The target is a bacterial iron-sulfur cluster assembly accessory protein: MSNSATVEQPRNILNLTERAIGQVRSMWQDAPADRGRPLRVYVEQGGCSGMQYGLVFDEIRDGDVVQQHDDVQVVVDPVSAGYLAGSDVDFSDELMGGGFKINNPKARQSCGCGRSFEA

The starting binder is a nanobody, numbered sequentially along its chain: QVQLVESGGGLVQPGGSLRLSCAASRSLSYFSTVGWYRQAPGKERESVASHSYRGSTYYADSVKGRFTISRDNAKNTVYLQMNSLKPEDTAVYYCTTWDVLLNRQSWGQGTQVTVSS

Predicted complex (target, then binder):
Amino acid sequence: MSNSATVEQPRNILNLTERAIGQVRSMWQDAPADRGRPLRVYVEQGGCSGMQYGLVFDEIRDGDVVQQHDDVQVVVDPVSAGYLAGSDVDFSDELMGGGFKINNPKARQSCGCGRSFEA
Amino acid sequence: QVQLVESGGGLVQPGGSLRLSCAASRSLSYFSTVGWYRQAPGKERESVASHSYRGSTYYADSVKGRFTISRDNAKNTVYLQMNSLKPEDTAVYYCTTWDVLLNRQSWGQGTQVTVSS
């Protein structure tokens, strides 16, 4: 069955806002050595609520979910994808409490800084 | 803000080795990426090596196989082992940490490495 099926292709795992993508480009301009490096979004056990979000510039690895946002690649490992699916990723430039903001629909509760959540 | 203090720089002959250390004034978040940059006179600062929370490492092509980055979170210290040094490695080396999620980055004051025959 070529393209006649009514089933849509898999959607992106993360919903990144224009502000979030713009911030990645801004970070590349401020640190050109990282220009073009994918943004990895992941979760680990830990933190005050049991799970923690991480963001790093990294390379693509086998098994990653790769999302393309113009010139920005966002990568998520398969395990993290299960925890993160459907999350919104925004950015705030507030002087206090600024940074990337993750709204995770699977999180039952989040810590005040937004780094930790209860799954 | 975390304060970073580099040490271990100096004058060394080509082919020699140096180990740079970077002491942090407070606990390094294990979610922070740590890295070493360098800047030679008249050149832009360039990334040399980085080490992420999950153990991912990056090395500039010019140093692959010769330099090794490591971190000891219990000691709040980042290391750069530099082997087989070449004159083109001459630069001020800066330690940096960044927490991309929180958009926070800190830099050290730098330590001079001079490789001269």

All structures and effects here are computed, with each outcome drawn from comparing predicted interfaces rather than from measurement.

What does V100L/L101D do in the binder's CDR3? V100 rests against the target's M27, L55, F57 and F100. L101 touches the target's L55, I102 and R115, and its backbone hydrogen-bonds with that of the target's F100. Predicted binding is much weaker, and the model cannot place the mutant reliably. The likelier culprit is aspartate, which brings a charge into mostly greasy surroundings.

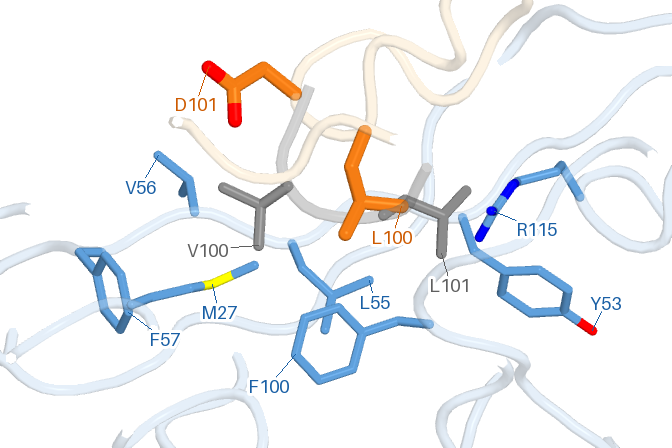
V100L/L101D near the target's M27, L55, F57, F100 and R115, with old side chains gray, new ones orange and target residues blue. Only one of the repeated predictions is pictured each time, with dashes for its possible hydrogen bonds; the text counts only contacts that most of the models share.

How about Y53S in CDR2, where the tyrosine lies against the target's Y42 and E44? This replacement sharply weakens predicted binding and leaves the pose uncertain. In the starting design, the ring seems to provide support that a short serine cannot.

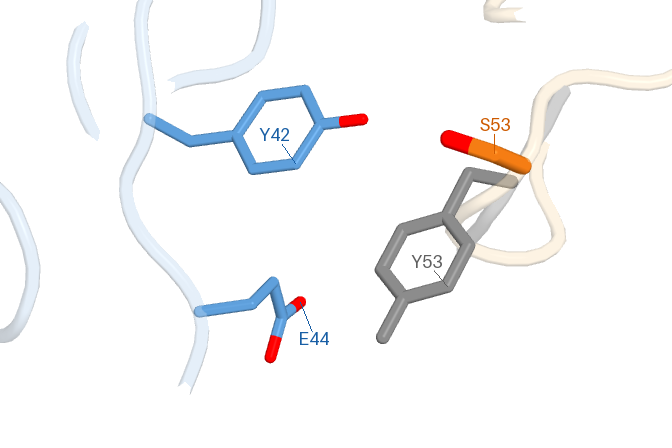
Y53S laid onto the incumbent's pose, beside the target's Y42 and E44.

What comes of S52N/R54H, also in CDR2? S52 grazes the target's V56. R54 leans on the target's Y42, hydrogen-bonds to the V43 backbone and forms salt bridges with E44 and D77. Predicted binding is essentially unchanged, so the starting design remains the incumbent. Histidine gives up the salt bridges but keeps the target's Y42 and makes a backbone hydrogen bond to R61, while asparagine meets V56 and bonds to the F57 backbone. Gains and losses may cancel.

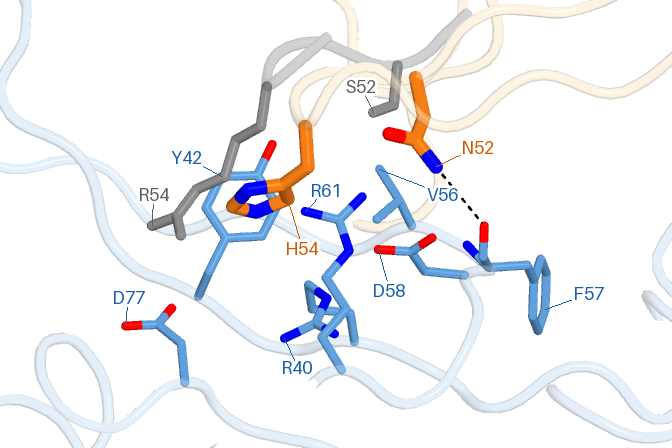
S52N/R54H with the target's Y42, V56, F57, R61 and D77.

What happens with Y30F/V100P? Y30, in CDR1, only brushes the target's Q45 and Q52, whereas V100 sits in the hydrophobic patch around the target's L55. The mutant has far weaker predicted binding and no dependable pose. Proline restricts the backbone and could distort CDR3, though the lost tyrosine hydroxyl cannot be ruled out.

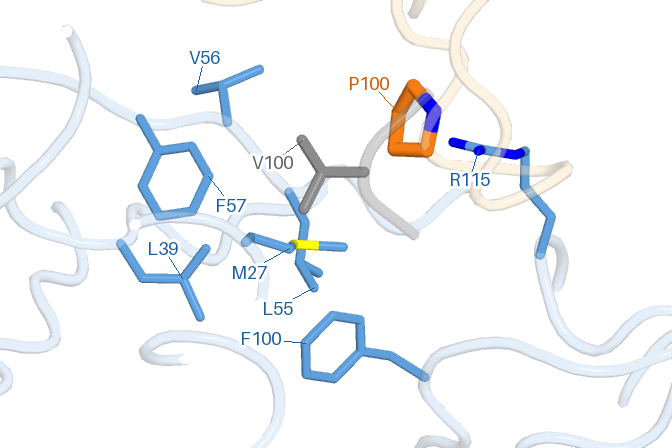
V100P laid onto the incumbent's pose, among the target's M27, L55, F57 and F100.

How does F31L/L101E/N103D fare? F31 in CDR1 contacts the target's Y42, E44 and Q52, L101 lies by its L55 and I102, and N103 rests on its M27 and F91. Predicted binding falls steeply, and no convincing complex emerges. Carboxylates are costly to strip of water, so putting them against these nonpolar residues is a plausible cause, perhaps compounded by losing the ring.

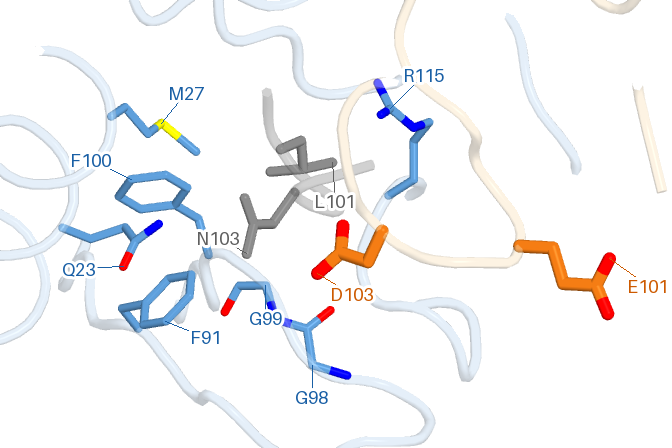
L101E/N103D laid onto the incumbent's pose, near the target's M27, F91, F100 and R115.

What about Y58F/R104K/Q105K? Y58 in CDR2 just reaches the target's R37, and the other two residues, in CDR3, make no lasting contact. Predicted binding is stronger, and this mutant becomes the incumbent. The phenylalanine settles against the target's A33 and R37, while both lysines stay clear of the target. Shedding the hydroxyl may let the ring sit closer, but the three replacements share the credit.

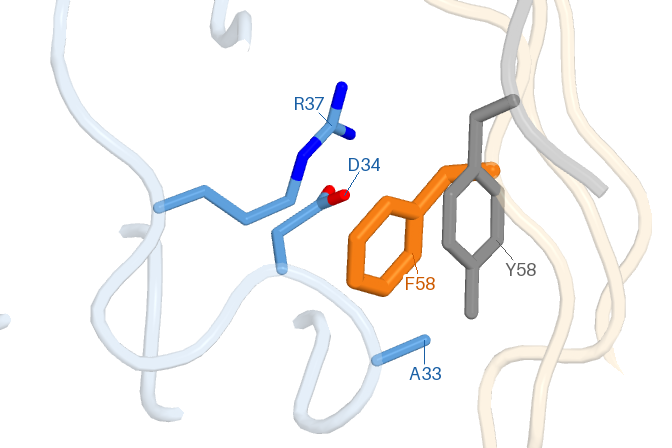
Y58F beside the target's A33, D34 and R37.

What is the effect of F31Q/R54Y? In the new incumbent, F31 touches the target's Y42, Q52, G54 and R115. R54 contacts the target's Y42, pairs with E44 and D77, and makes a backbone hydrogen bond to R61. The result is much weaker predicted binding, with an unresolved pose. Losing the ring at 31 or crowding 54 could be responsible. Lost charge alone is less persuasive, since histidine was tolerated at 54 alongside S52N.

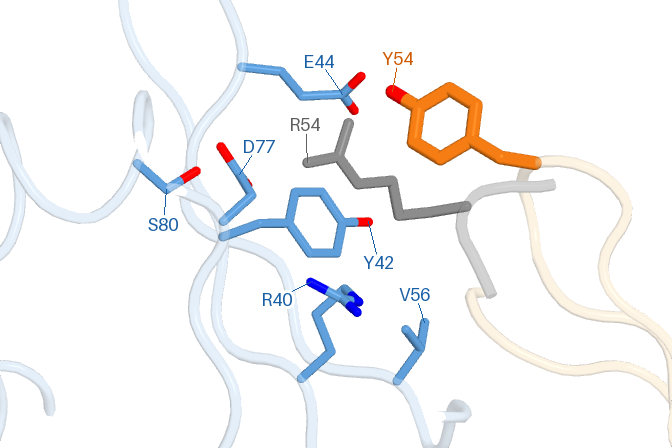
R54Y laid onto the incumbent's pose, near the target's R40, Y42, E44 and D77.

And F31L/R54K/F58Y? It alters the same two residues beside the target's Y42, plus the ring resting on the target's A33 and R37. Predicted binding is far weaker, and the model finds no trustworthy placement. Each replacement keeps something of the old side chain's character, but changes of shape at several contacts may add up.

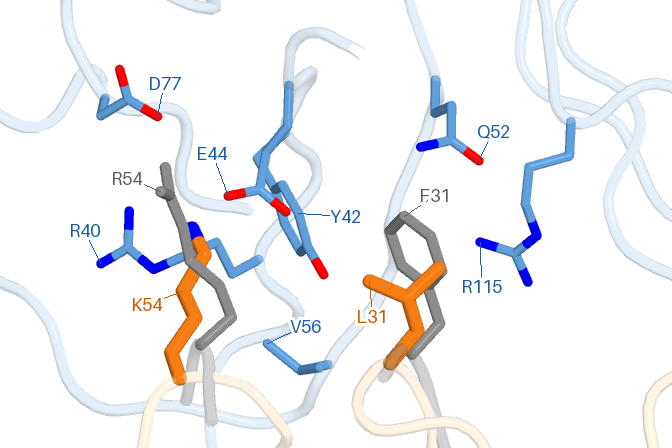
F31L/R54K laid onto the incumbent's pose, with the target's Y42, E44, Q52 and D77.

What does F31W do by itself, given the phenylalanine's contacts with the target's Y42, Q52, G54 and R115? It weakens predicted binding. Tryptophan loses those contacts and merely skims the target's V56. The larger ring apparently cannot occupy the same spot, so being aromatic is not enough.

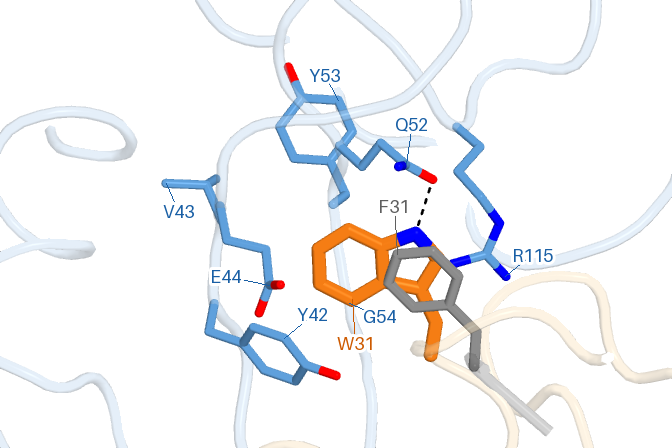
F31W near the target's Y42, Q52, G54 and R115.

Where does G55I/F58Y/V100F lead? G55 in CDR2 lightly touches the target's V56, D58 and R61, F58 lies on its A33 and R37, and V100 meets its M27 and L55. Predicted binding drops a long way, with no reliable pose to inspect. Isoleucine may not suit a backbone shape that glycine allows, and a ring may be too bulky at 100.

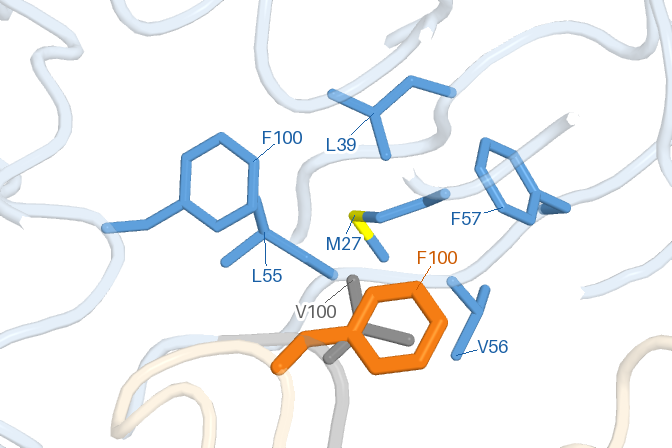
V100F among the target's M27, L39, L55, F57 and F100.

How does S56I/F58Y compare? S56 hydrogen-bonds with the target's D58, and F58 covers its A33 and R37. Predicted binding is weaker. The nanobody shifts, bringing isoleucine onto the target's Y42, while the tyrosine keeps only R37. The binder's T57 and K64 gain polar contacts with the target's R61 and E59, respectively, but the binder's F31 leaves the target's Y42 and G54. The serine may help hold the pose, since isoleucine has no hydroxyl to offer an aspartate.

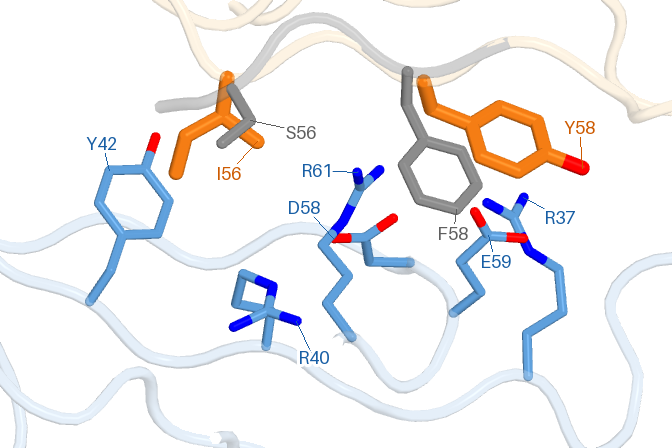
S56I/F58Y with the old binder laid onto the new pose, near the target's R37, Y42, D58 and E59.

What follows from R54H/D99F/N103E? R54 forms salt bridges with the target's E44 and D77, D99 in CDR3 forms one with its R115, and N103 touches its M27 and F91. Much weaker binding is predicted, and the pose is in doubt. Because R54H appeared earlier in a neutral mutant, suspicion falls more on losing the R115 pairing and placing an acid against nonpolar residues.

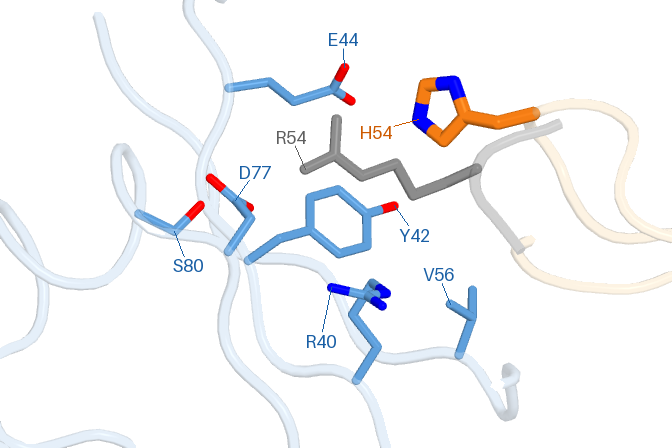
R54H laid onto the incumbent's pose, beside the target's Y42, E44 and D77.

What if the only replacement is D99L, at the salt bridge with the target's R115? Predicted binding comes out weaker. Leucine still touches that arginine, as the binder's Y30 now does, but the binder's F31 loses the target's Y42, Q52 and G54. Nonpolar contact seems a poor substitute for the charge pair.

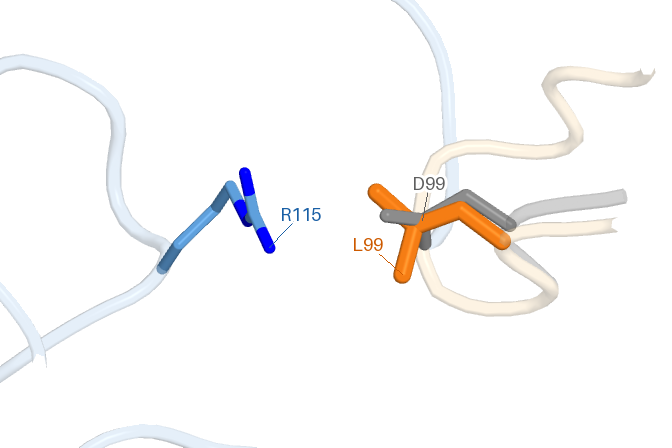
D99L next to the target's R115.

How does the binder respond to F31G/T33D/L102Y? F31 sits by the target's Y42 and G54, T33 in CDR1 grazes its V56, and L102 in CDR3 skirts its G98, G99, C113 and R115. Predicted binding is greatly weakened, and the model settles on no clear arrangement. Glycine removes a packing side chain and loosens the loop, while aspartate puts a charge near a valine. Either could hurt, as could the bulkier tyrosine.

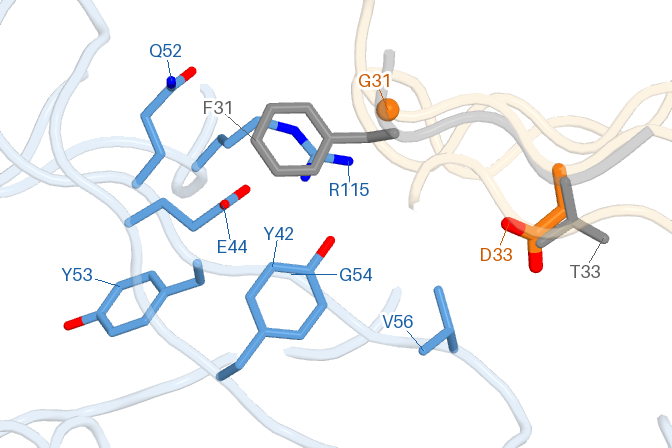
F31G/T33D laid onto the incumbent's pose, near the target's Y42, Q52, G54 and V56.

What difference does L101V make? The leucine nestles among the target's Y53, L55, F100, I102 and R115, with a backbone hydrogen bond to that F100. This one replacement makes predicted binding far weaker and the pose unreliable. Valine is hydrophobic too, but it is shorter and branches next to the backbone. Together with the acidic mutants, this suggests the site needs leucine's reach and shape as well as its greasiness.

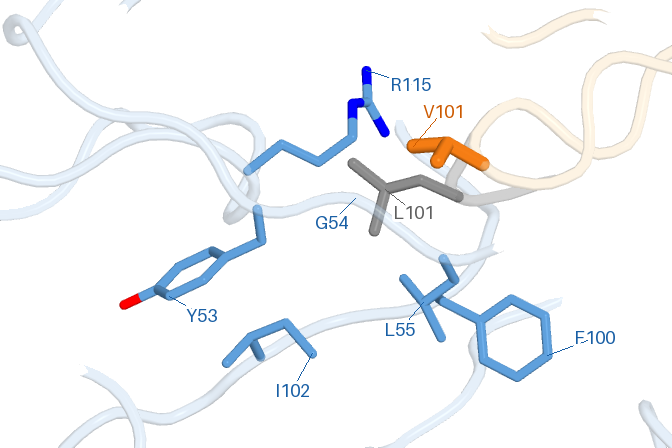
L101V among the target's Y53, L55, F100, I102 and R115.

What does F31Y/S52P/L102I bring? F31 contacts the target's Y42, Q52, G54 and R115, while S52 brushes the target's V56 and L102 the loop around its G99. Predicted binding is much weaker. The tyrosine holds no stable contact, proline presses on the target's V56, and isoleucine stays peripheral. The binder's N103 also loses the target's F91. Displacement of the ring at 31 may contribute, as may proline's constraint on CDR2.

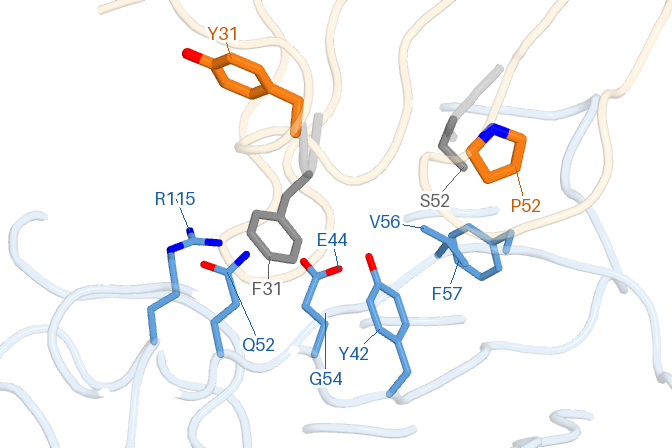
F31Y/S52P with the target's Y42, Q52, G54, V56 and R115.

How does T33S/Y53S play out? T33 makes only glancing contact with the target's V56, and in this incumbent the binder's Y53 has no persistent partner. Predicted binding strengthens, making this mutant the incumbent. S33 stays off the target, and S53 grazes its Y42 and V56. The binder's S32 now touches the target's V56 and hydrogen-bonds to its L55 backbone, while framework residue S47 bonds to its A33 backbone. The binder's F31 leaves the target's Y42, Q52 and G54.

The smaller side chains may let the nanobody seat differently. Y53S was very damaging when the tyrosine had contacts to lose, so its effect seems to depend on the surrounding design.

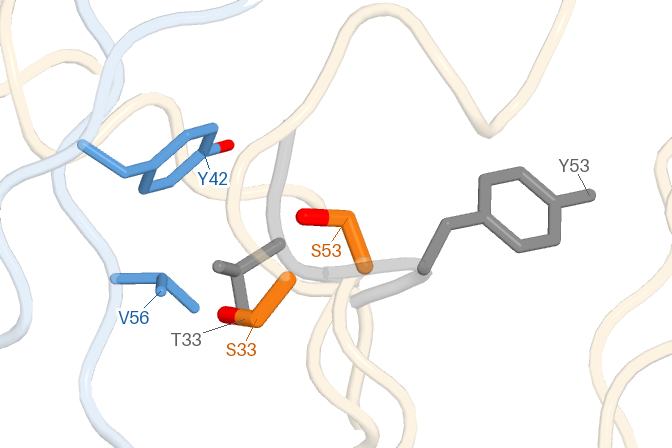
T33S/Y53S near the target's Y42 and V56.

What about V100L alone, where valine now rests on the target's M27, L55 and F57? Predicted binding is stronger, and the replacement is carried forward. Leucine keeps those contacts and adds the target's V56, which the binder's S32 relinquishes. The extra carbon probably fills the patch better. This also points to L101D as the trouble in the first mutant, although the background differs.

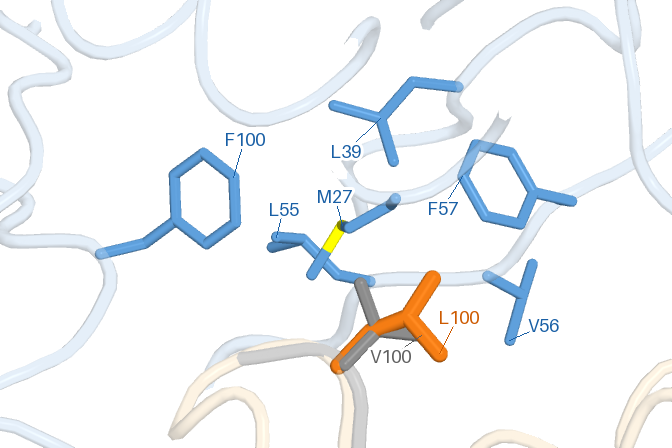
V100L among the target's M27, L55, V56 and F57.

What results from L100F/K104R/K105Q? L100 lies against the target's M27, L55, V56 and F57. K104 has no regular contact, and K105 just reaches the target's D30. Predicted binding is far weaker. Phenylalanine extends to the target's L39 and F100, and the arginine and glutamine make no lasting contact. However, the binder's W98 loses the target's A31 and F57, and the binder's F58 loses E59. The ring may gain its contacts by pushing its neighbours away, though the two reversions could also matter.

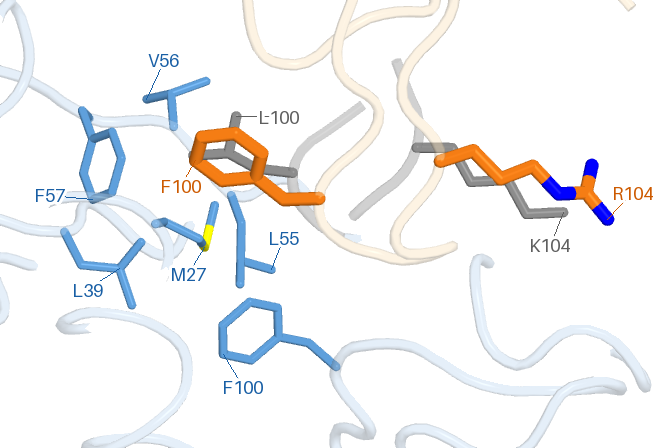
L100F/K104R with the target's M27, L39, L55, F57 and F100.

The best design overall carries T33S/Y53S/Y58F/V100L/R104K/Q105K, and it has a confidently modelled interface and much stronger predicted binding than the start: QVQLVESGGGLVQPGGSLRLSCAASRSLSYFSSVGWYRQAPGKERESVASHSSRGSTFYADSVKGRFTISRDNAKNTVYLQMNSLKPEDTAVYYCTTWDLLLNKKSWGQGTQVTVSS

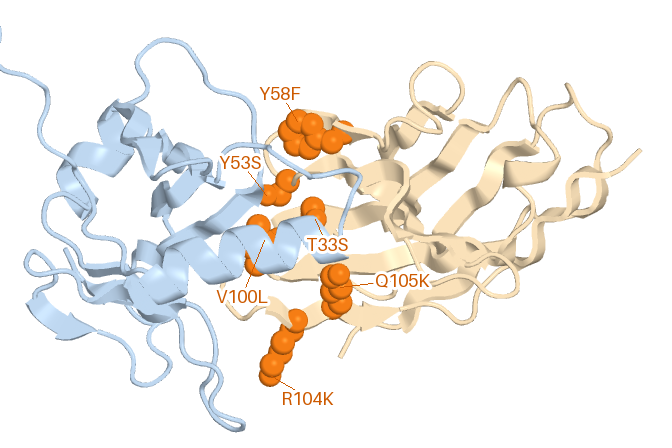
The whole final complex, with the target pale blue, the binder pale orange and side chains that differ from the start as orange spheres.

The predictions favor a binder whose CDR3 fits the target's hydrophobic surface, formed by helix residue M27 and strand residues L55, V56 and F57. Leucine is preferred at binder positions 100 and 101, with the backbone at 101 bonded to the target's F100. Flanking them, the binder's W98 covers the target's M27, A31 and F57, and a neutral N103 meets M27 and F91. Aspartate at 99 is favored for its salt bridge with the target's R115.

Outside CDR3, the models favor phenylalanine at binder position 58, against the target's R37 and F57 through E59, and small polar residues for hydrogen bonding. The binder's S56 bonds to the target's D58 and R61, S50 to D34, and S32 and S47 to the target backbone. Serines at 33 and 53 help as a pair. The binder's R54 packs against the target's Y42 and V56, but it ends up near the like charge of R40, and its early salt bridges appear dispensable.

The predictions argue against valine at 101 and leucine at 99. Less certainly, because they came with other replacements, they disfavor acids at 101 or 103, proline or phenylalanine at 100, and tyrosine at 58. Every mutant that replaced F31 had weaker predicted binding, although that ring's contacts later faded, so its role depends on the pose.